The binder covers a broad patch of loops, strands and short helices on an ASCH domain-containing protein from Rhodobacterales. It is a nanobody, numbered sequentially along its chain rather than by an antibody scheme. Every structure and outcome here is a prediction, with no measured affinity behind it.

Target: MNDHTENLNDTYPGAGTYCFGESKADSEAQLTLVRAGTKRLDCAALAEFGGDKDALPKVGRCDIATEWNGAPALVTKTTKVEQHRFCDVTWELAMDEGMGNSLADWKAYRSAYFGRNGGFDPEMMLVFERFDVVEDLAGRGITPTKD

Starting nanobody: QVQLQESGGGLVQAGGSLRLSCAASGNIFSGYLFGWYRQAPGKERELVASIFSPGLTYYADSVKGRFTISRDNAKNTVYLQMNSLKPEDTAVYYCAARRQRPRKRVSLSSGNFDYWGQGTQVTVSS

Backbone model:
Amino acid sequence: MNDHTENLNDTYPGAGTYCFGESKADSEAQLTLVRAGTKRLDCAALAEFGGDKDALPKVGRCDIATEWNGAPALVTKTTKVEQHRFCDVTWELAMDEGMGNSLADWKAYRSAYFGRNGGFDPEMMLVFERFDVVEDLAGRGITPTKD
Amino acid sequence: QVQLQESGGGLVQAGGSLRLSCAASGNIFSGYLFGWYRQAPGKERELVASIFSPGLTYYADSVKGRFTISRDNAKNTVYLQMNSLKPEDTAVYYCAARRQRPRKRVSLSSGNFDYWGQGTQVTVSS
Repeated sequence: MNDHTENLNDTYPGAGTYCFGESKADSEAQLTLVRAGTKRLDCAALAEFGGDKDALPKVGRCDIATEWNGAPALVTKTTKVEQHRFCDVTWELAMDEGMGNSLADWKAYRSAYFGRNGGFDPEMMLVFERFDVVEDLAGRGITPTKD
Repeated sequence: QVQLQESGGGLVQAGGSLRLSCAASGNIFSGYLFGWYRQAPGKERELVASIFSPGLTYYADSVKGRFTISRDNAKNTVYLQMNSLKPEDTAVYYCAARRQRPRKRVSLSSGNFDYWGQGTQVTVSS
């Protein structure tokens, strides 16, 4: 009866969960960049989605970005989804990922990332997601029913 | 690899309650979505409830308000509290789990679960 636990799925209907990065340390670093306002763009290889359209971000949808351990961290809203080959990426695009201070920095990070995660090819197709932060869940009490 | 074992099923009269448990073994921790499915005779398996974290759950309309999913990560156990049971809830109930992957959205209301338990029978008599 006295259930005070808010269910994020009711507040943000249709939200999926996801996390940034490839490891706990990488995920924490990327969340820090998002919270600082430095990161508003993320990317993945198109091949990672395996043709599963439900796994993709969708423009206009809120989703729950989690910490590596699964704890809800942020609510994001996808504002744009676009595809580019790795080799065609410009600094004007890549800078909003927050990965260093130059296109070379971004290419070094992402080529190594993709090499560890499915293989790197300069002509590989990437899916870029631009997003806003709707809510930082650090200020939210997501507590079980007290009693 | 993950192994799931359900328990707590049985025979109960309509209006009654049961609590199902799903014990997980292996490297099951944070970052997994857990679900309870059920399959009645002659019907397809359907998702009843799922949980990613205490504040992020899903319930099928047919059970919302009557069933509660929860998890205890210290015990590696997921629970389904079933109240106000109806004969229509009679089914084999299966626990399932799926690991979250970076960048891929994992929906609470749909999904291909990677790991499945063997099922526990719930029978609700009128």

Substituted residues are always the binder's, and the partners they touch are the target's.

Q: In CDR3, Pro102 rests on target Cys19 and Trp68, while Ser107 has no steady partner. What comes of arginine in place of Pro102 and asparagine in place of Ser107?

A: The variant scores above the start and becomes the running best. Arg102 makes a backbone hydrogen bond with Cys19, which proline cannot donate, and reaches Glu22 and Asn117. Asn107 only grazes the target, so arginine probably matters more, though neither is tested alone.

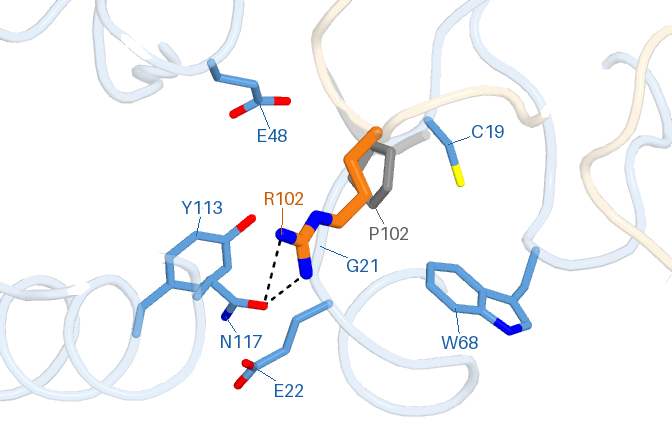
Arginine in place of Pro102 near target Cys19, Glu22 and Asn117, with the old side chain gray, the new orange and the target blue. Dashes in these pictures mark polar contacts in a single prediction; the text goes by what most predictions agree on, which may be fewer bonds.

Q: Pro54 in CDR2 brushes target Thr5, Arg103 forms salt bridges with Asp42 and Glu129, and Arg105 with Asp63 and Glu129. How do methionine in place of Pro54, asparagine in place of Arg103 and methionine in place of Arg105 fare?

A: They score far below the running best, with no reliable binding arrangement predicted. Removing two positive charges from an acidic patch is the likely cause.

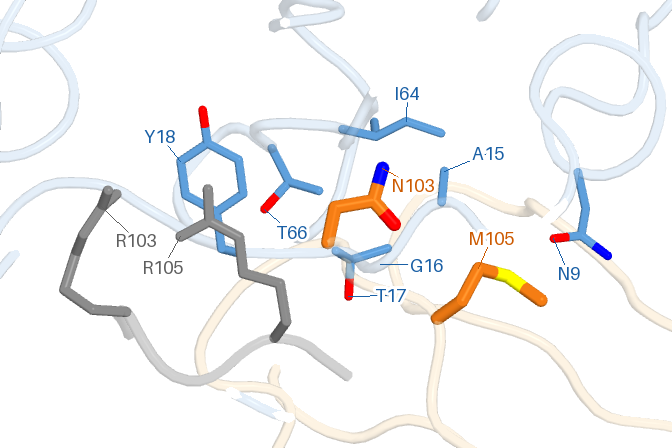
Methionine at 105 and asparagine at 103, overlaid on the earlier pose, with target Gly16, Thr17 and Tyr18.

Q: Thr57 hydrogen-bonds to target Asn7, and Val106 pairs backbones with Thr17. What about tyrosine in place of Thr57 and methionine in place of Val106?

A: Scoring above the running best, this pair is carried forward. Both backbone bonds survive, while Tyr57 lies against Asn7 and bonds to Thr5's backbone. Its longer reach along the target's N-terminal stretch may help.

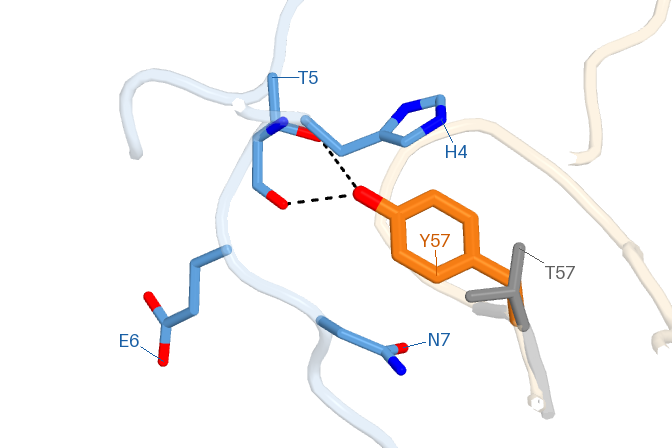
Tyrosine in place of Thr57 beside target Thr5 and Asn7.

Q: Pro54 skims target Pro72 and Ile142, and Gly55 pairs backbones with Leu8. What follows from histidine in place of Pro54 and leucine in place of Gly55?

A: The variant scores level with the running best and is not kept. Leu55 retains the bond and nestles against Leu8 and Ile142, but binder Ser53 and Leu56 each lose a contact, perhaps cancelling the gain.

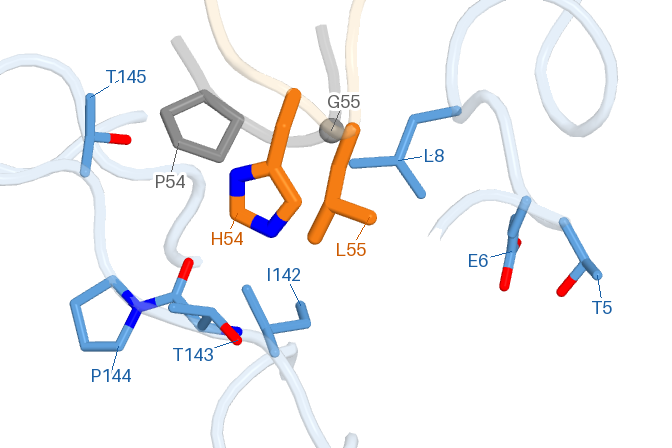
Leucine at 55 and histidine at 54 near target Glu6, Leu8 and Ile142.

Q: Gln100 hydrogen-bonds to target Thr17, Arg105 bridges Asp63 and Glu129 and bonds to Ala55, and Met106 pairs with Thr17. Where do tryptophan in place of Gln100, lysine in place of Arg105 and valine in place of Met106 land?

A: They land below the running best. Trp100 covers Tyr18, Cys19 and Gly70 without bonding to Thr17. Lys105 keeps both salt bridges but lets go of Ala55 and Pro57, while Val106 holds the backbone pairing. The lost contacts may outweigh the new ones.

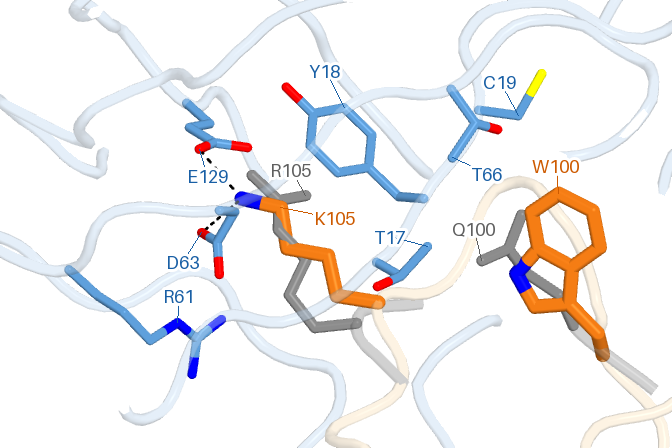
Lysine at 105 and tryptophan at 100 with target Tyr18, Asp63 and Glu129.

Q: Tyr57 bonds to target Thr5 and Asn7, Tyr58 grazes Asn9, and Tyr59 has no steady partner. What happens with lysine in place of Tyr57, asparagine in place of Tyr58 and proline in place of Tyr59?

A: The result scores below the running best, although Lys57 pairs with Asp147 and Asn58 bonds to Asn9. Ring packing on Asn7 is gone, and proline may distort the binder's strand.

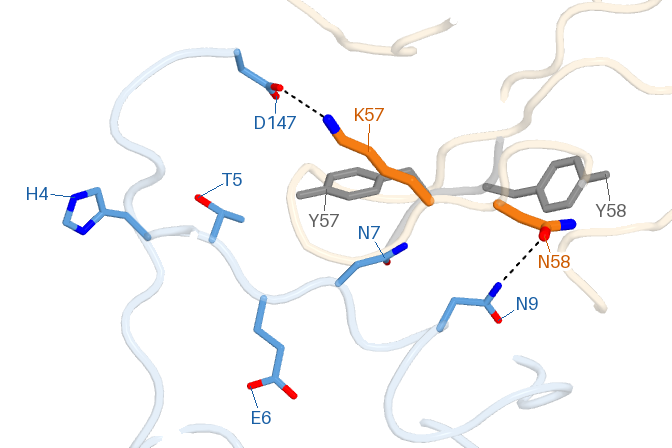
Lysine at 57 and asparagine at 58 near target Asn7, Asn9 and Asp147.

Q: Phe52 lies on target Gly70, and Tyr58 hardly meets Asn9. How does the design take asparagine in place of Phe52 and arginine in place of Tyr58?

A: It scores far below the running best, and no dependable complex emerges. Glycine leaves backbone exposed for a flat ring to cover, so losing Phe52 is a plausible cause, though the Tyr58 substitution may contribute.

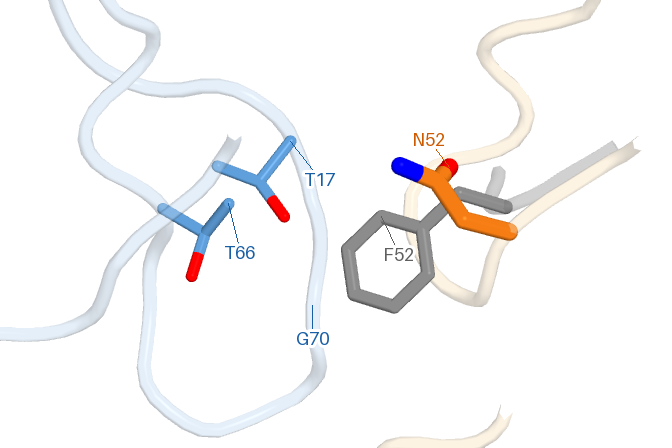
Asparagine in place of Phe52 near target Thr17, Thr66 and Gly70.

Q: Gly55 pairs with target Leu8, Gln100 bonds to Thr17, and Arg105 bridges Asp63 and Glu129. What about arginine in place of Gly55, tryptophan in place of Gln100 and lysine in place of Arg105?

A: This variant scores above the running best and replaces it. Arg55 keeps the backbone bond and stretches along Thr5 and Ile142. Trp100 bonds to Thr17's backbone and spreads over Thr17 through Cys19, Thr66 and Gly70, while Lys105 preserves both salt bridges. The same tryptophan and lysine scored below earlier, so gaining Arg55, retaining Met106, or both apparently make the difference.

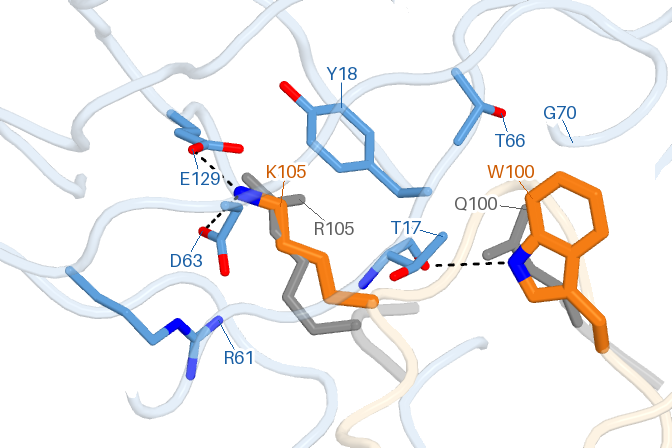
Lysine at 105 and tryptophan at 100 with target Thr17, Thr66, Asp63 and Glu129.

Q: Tyr57 now lies on target Asn2 and Asn7, Tyr58 brushes Asn9, and Met106 pairs with Thr17. How do threonine in place of Tyr57, glutamine in place of Tyr58 and isoleucine in place of Met106 compare?

A: Together they score far below the running best. Thr57 still bonds to Asn7 but misses Asn2, Gln58 remains peripheral, and Ile106 keeps the pairing. Undoing both parts of an earlier gain may be responsible.

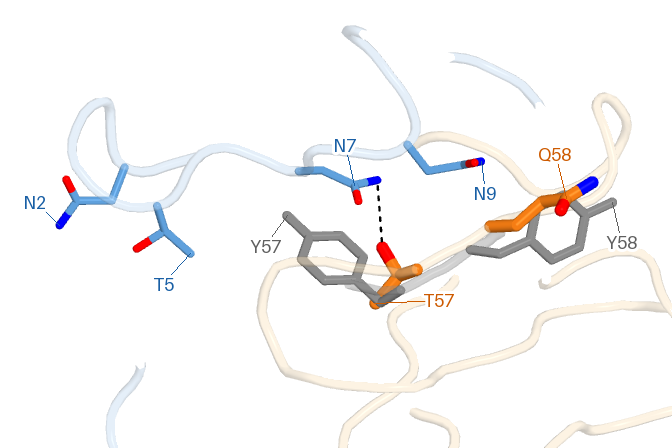
Threonine at 57 and glutamine at 58 near target Asn2, Asn7 and Asn9.

Q: Lys105 bridges target Asp63 and Glu129, and Leu108 rests on Asn9. What do phenylalanine in place of Lys105 and histidine in place of Leu108 bring?

A: The design drops far below the running best. Phe105 fits against Arg61 and Asp63 but cannot form salt bridges. His108 bonds to Thr17, which binder Phe52 and Trp100 no longer touch. Either loss could be costly.

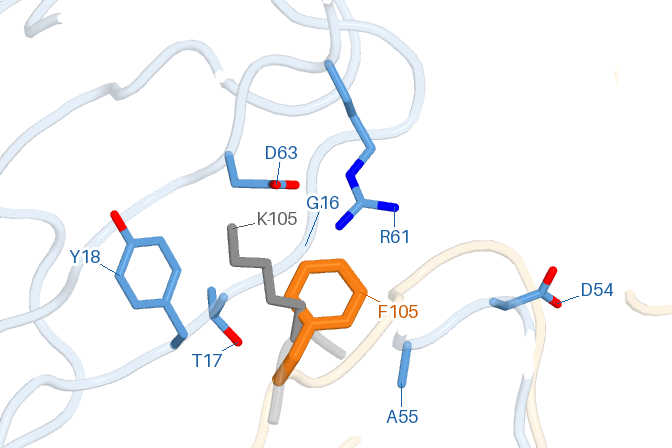
Phenylalanine in place of Lys105 beside target Arg61 and Asp63.

Q: Arg55 bonds to target Leu8 and lies along Thr5 and Ile142, while Gly111 skims Asp54. What comes of proline in place of Arg55 and serine in place of Gly111?

A: The pair scores far below the running best, without a trustworthy predicted complex. Proline lacks the backbone NH that may anchor Leu8, and serine could restrict a turn in CDR3.

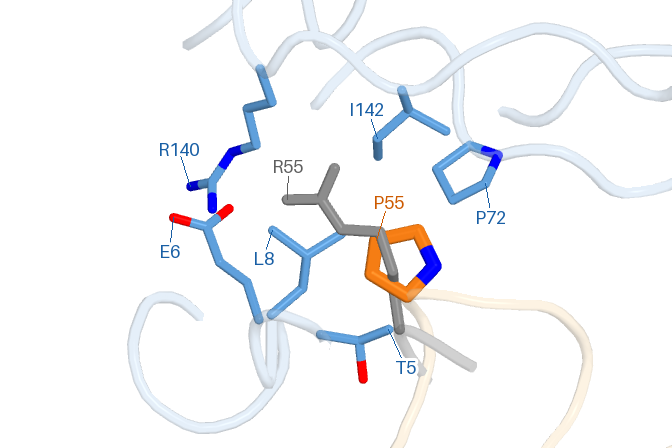
Proline in place of Arg55 near target Thr5, Leu8 and Ile142.

Q: Ser30 in CDR1 has no steady partner, Met106 pairs with target Thr17, and Gly111 grazes Asp54. What about glycine in place of Ser30, glutamate in place of Met106 and alanine in place of Gly111?

A: This variant scores far below the running best. Glu106 keeps the pairing, and Gly30 and Ala111 make no lasting contact. Binder Phe52 and Trp100 lose Thr17, hinting at a shifted loop.

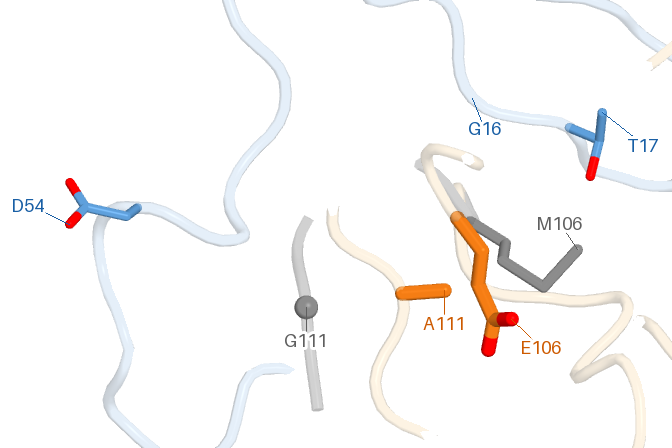
Glutamate at 106 and alanine at 111 with target Thr17 and Asp54.

Q: Ser30 is unengaged, Arg102 bonds to target Cys19 and Trp68, and Ser110 to Asp54. How do proline in place of Ser30, methionine in place of Arg102 and aspartate in place of Ser110 fare?

A: They score far below the running best. Pro30 meets Trp68 and Asn69, but Met102 drops the Trp68 hydrogen bond and Asp110 leaves Asp54, plausibly through charge repulsion.

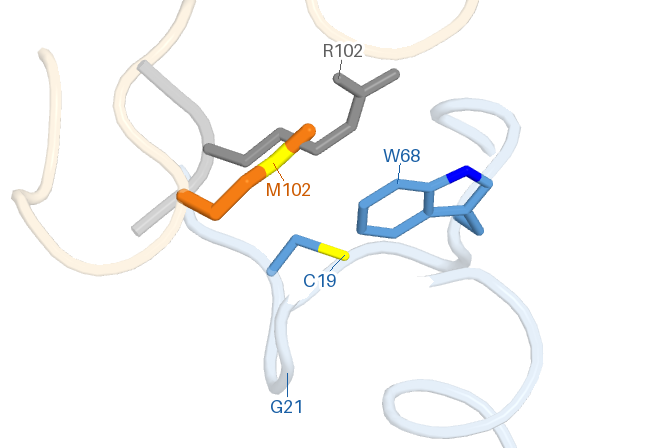
Methionine in place of Arg102 beside target Cys19 and Trp68.

Q: Arg98 and Gly111 only brush target Asp52 and Asp54, respectively. What happens with asparagine in place of Arg98 and serine in place of Gly111?

A: The variant scores far below the running best. Neither new residue holds a contact, and binder Lys104 loses Glu48. Reduced positive charge or altered loop shape may explain more than these few contacts do.

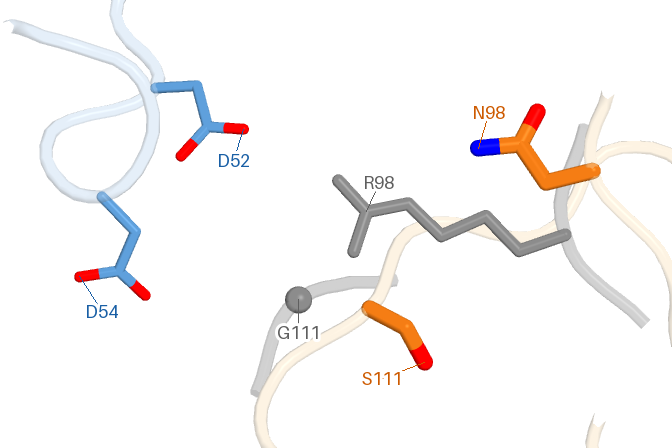
Asparagine at 98 and serine at 111 near target Asp52 and Asp54.

Q: Ser53 has no steady partner, while Lys104 bonds to target Glu48's backbone and touches Ala55. What follows from lysine in place of Ser53 and leucine in place of Lys104?

A: The variant roughly ties the running best, which stays. Lys53 bonds to Asn69's backbone and Leu104 settles against Glu48 and Phe49, perhaps offsetting the lost bond.

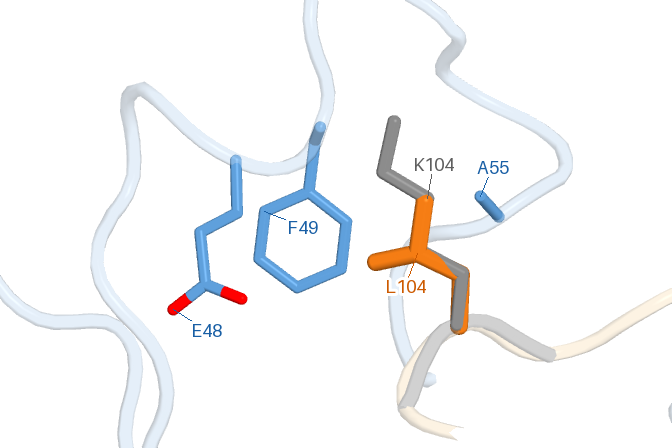
Leucine in place of Lys104 beside target Glu48, Phe49 and Ala55.

Q: Pro54 skims target Thr5 and Thr145, and Lys105 bridges Asp63 and Glu129. What about aspartate in place of Pro54 and arginine in place of Lys105?

A: They score about even with the running best and are not kept. Asp54 stays peripheral. Arg105 keeps both bridges and regains Ala55 and Pro57, while binder Trp100 loses its Thr17 bond. Either positive side chain seems to suit this site.

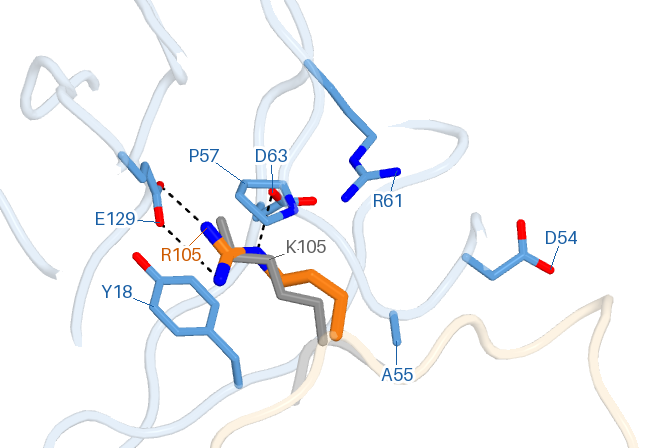
Arginine in place of Lys105 with target Ala55, Asp63 and Glu129.

The best design overall carries Arg55, Tyr57, Trp100, Arg102, Lys105, Met106 and Asn107. It scores far above the start, with a confidently predicted interface.

Final nanobody: QVQLQESGGGLVQAGGSLRLSCAASGNIFSGYLFGWYRQAPGKERELVASIFSPRLYYYADSVKGRFTISRDNAKNTVYLQMNSLKPEDTAVYYCAARRWRRRKKMNLSSGNFDYWGQGTQVTVSS

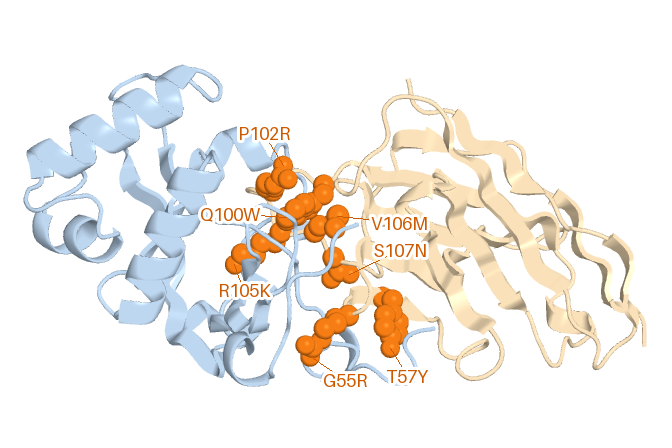
The final complex, target pale blue and binder pale orange, with side chains that differ from the start as orange spheres.

The predictions favor a positively charged CDR3 on this target: lysine or arginine at 105 for target Asp63 and Glu129, and arginine at 103 near Glu48. Binder positions 102 and 106 pair backbones with target Cys19 and Thr17, with arginine and methionine the favored side chains. Aromatic rings at 52 and 100 cover target Thr17 and Gly70. In CDR2, the favored combination has a long side chain at 55 that keeps the backbone bond to target Leu8, and tyrosine at 57 against Asn2 and Asn7. Positions 54 and 104 appear more tolerant.

The predictions disfavor uncharged residues at 105, proline at 55, acids at 106 or 110, and replacing Phe52, Tyr58 or Gly111. Each of these substitutions came alongside others, so its individual cost remains an inference.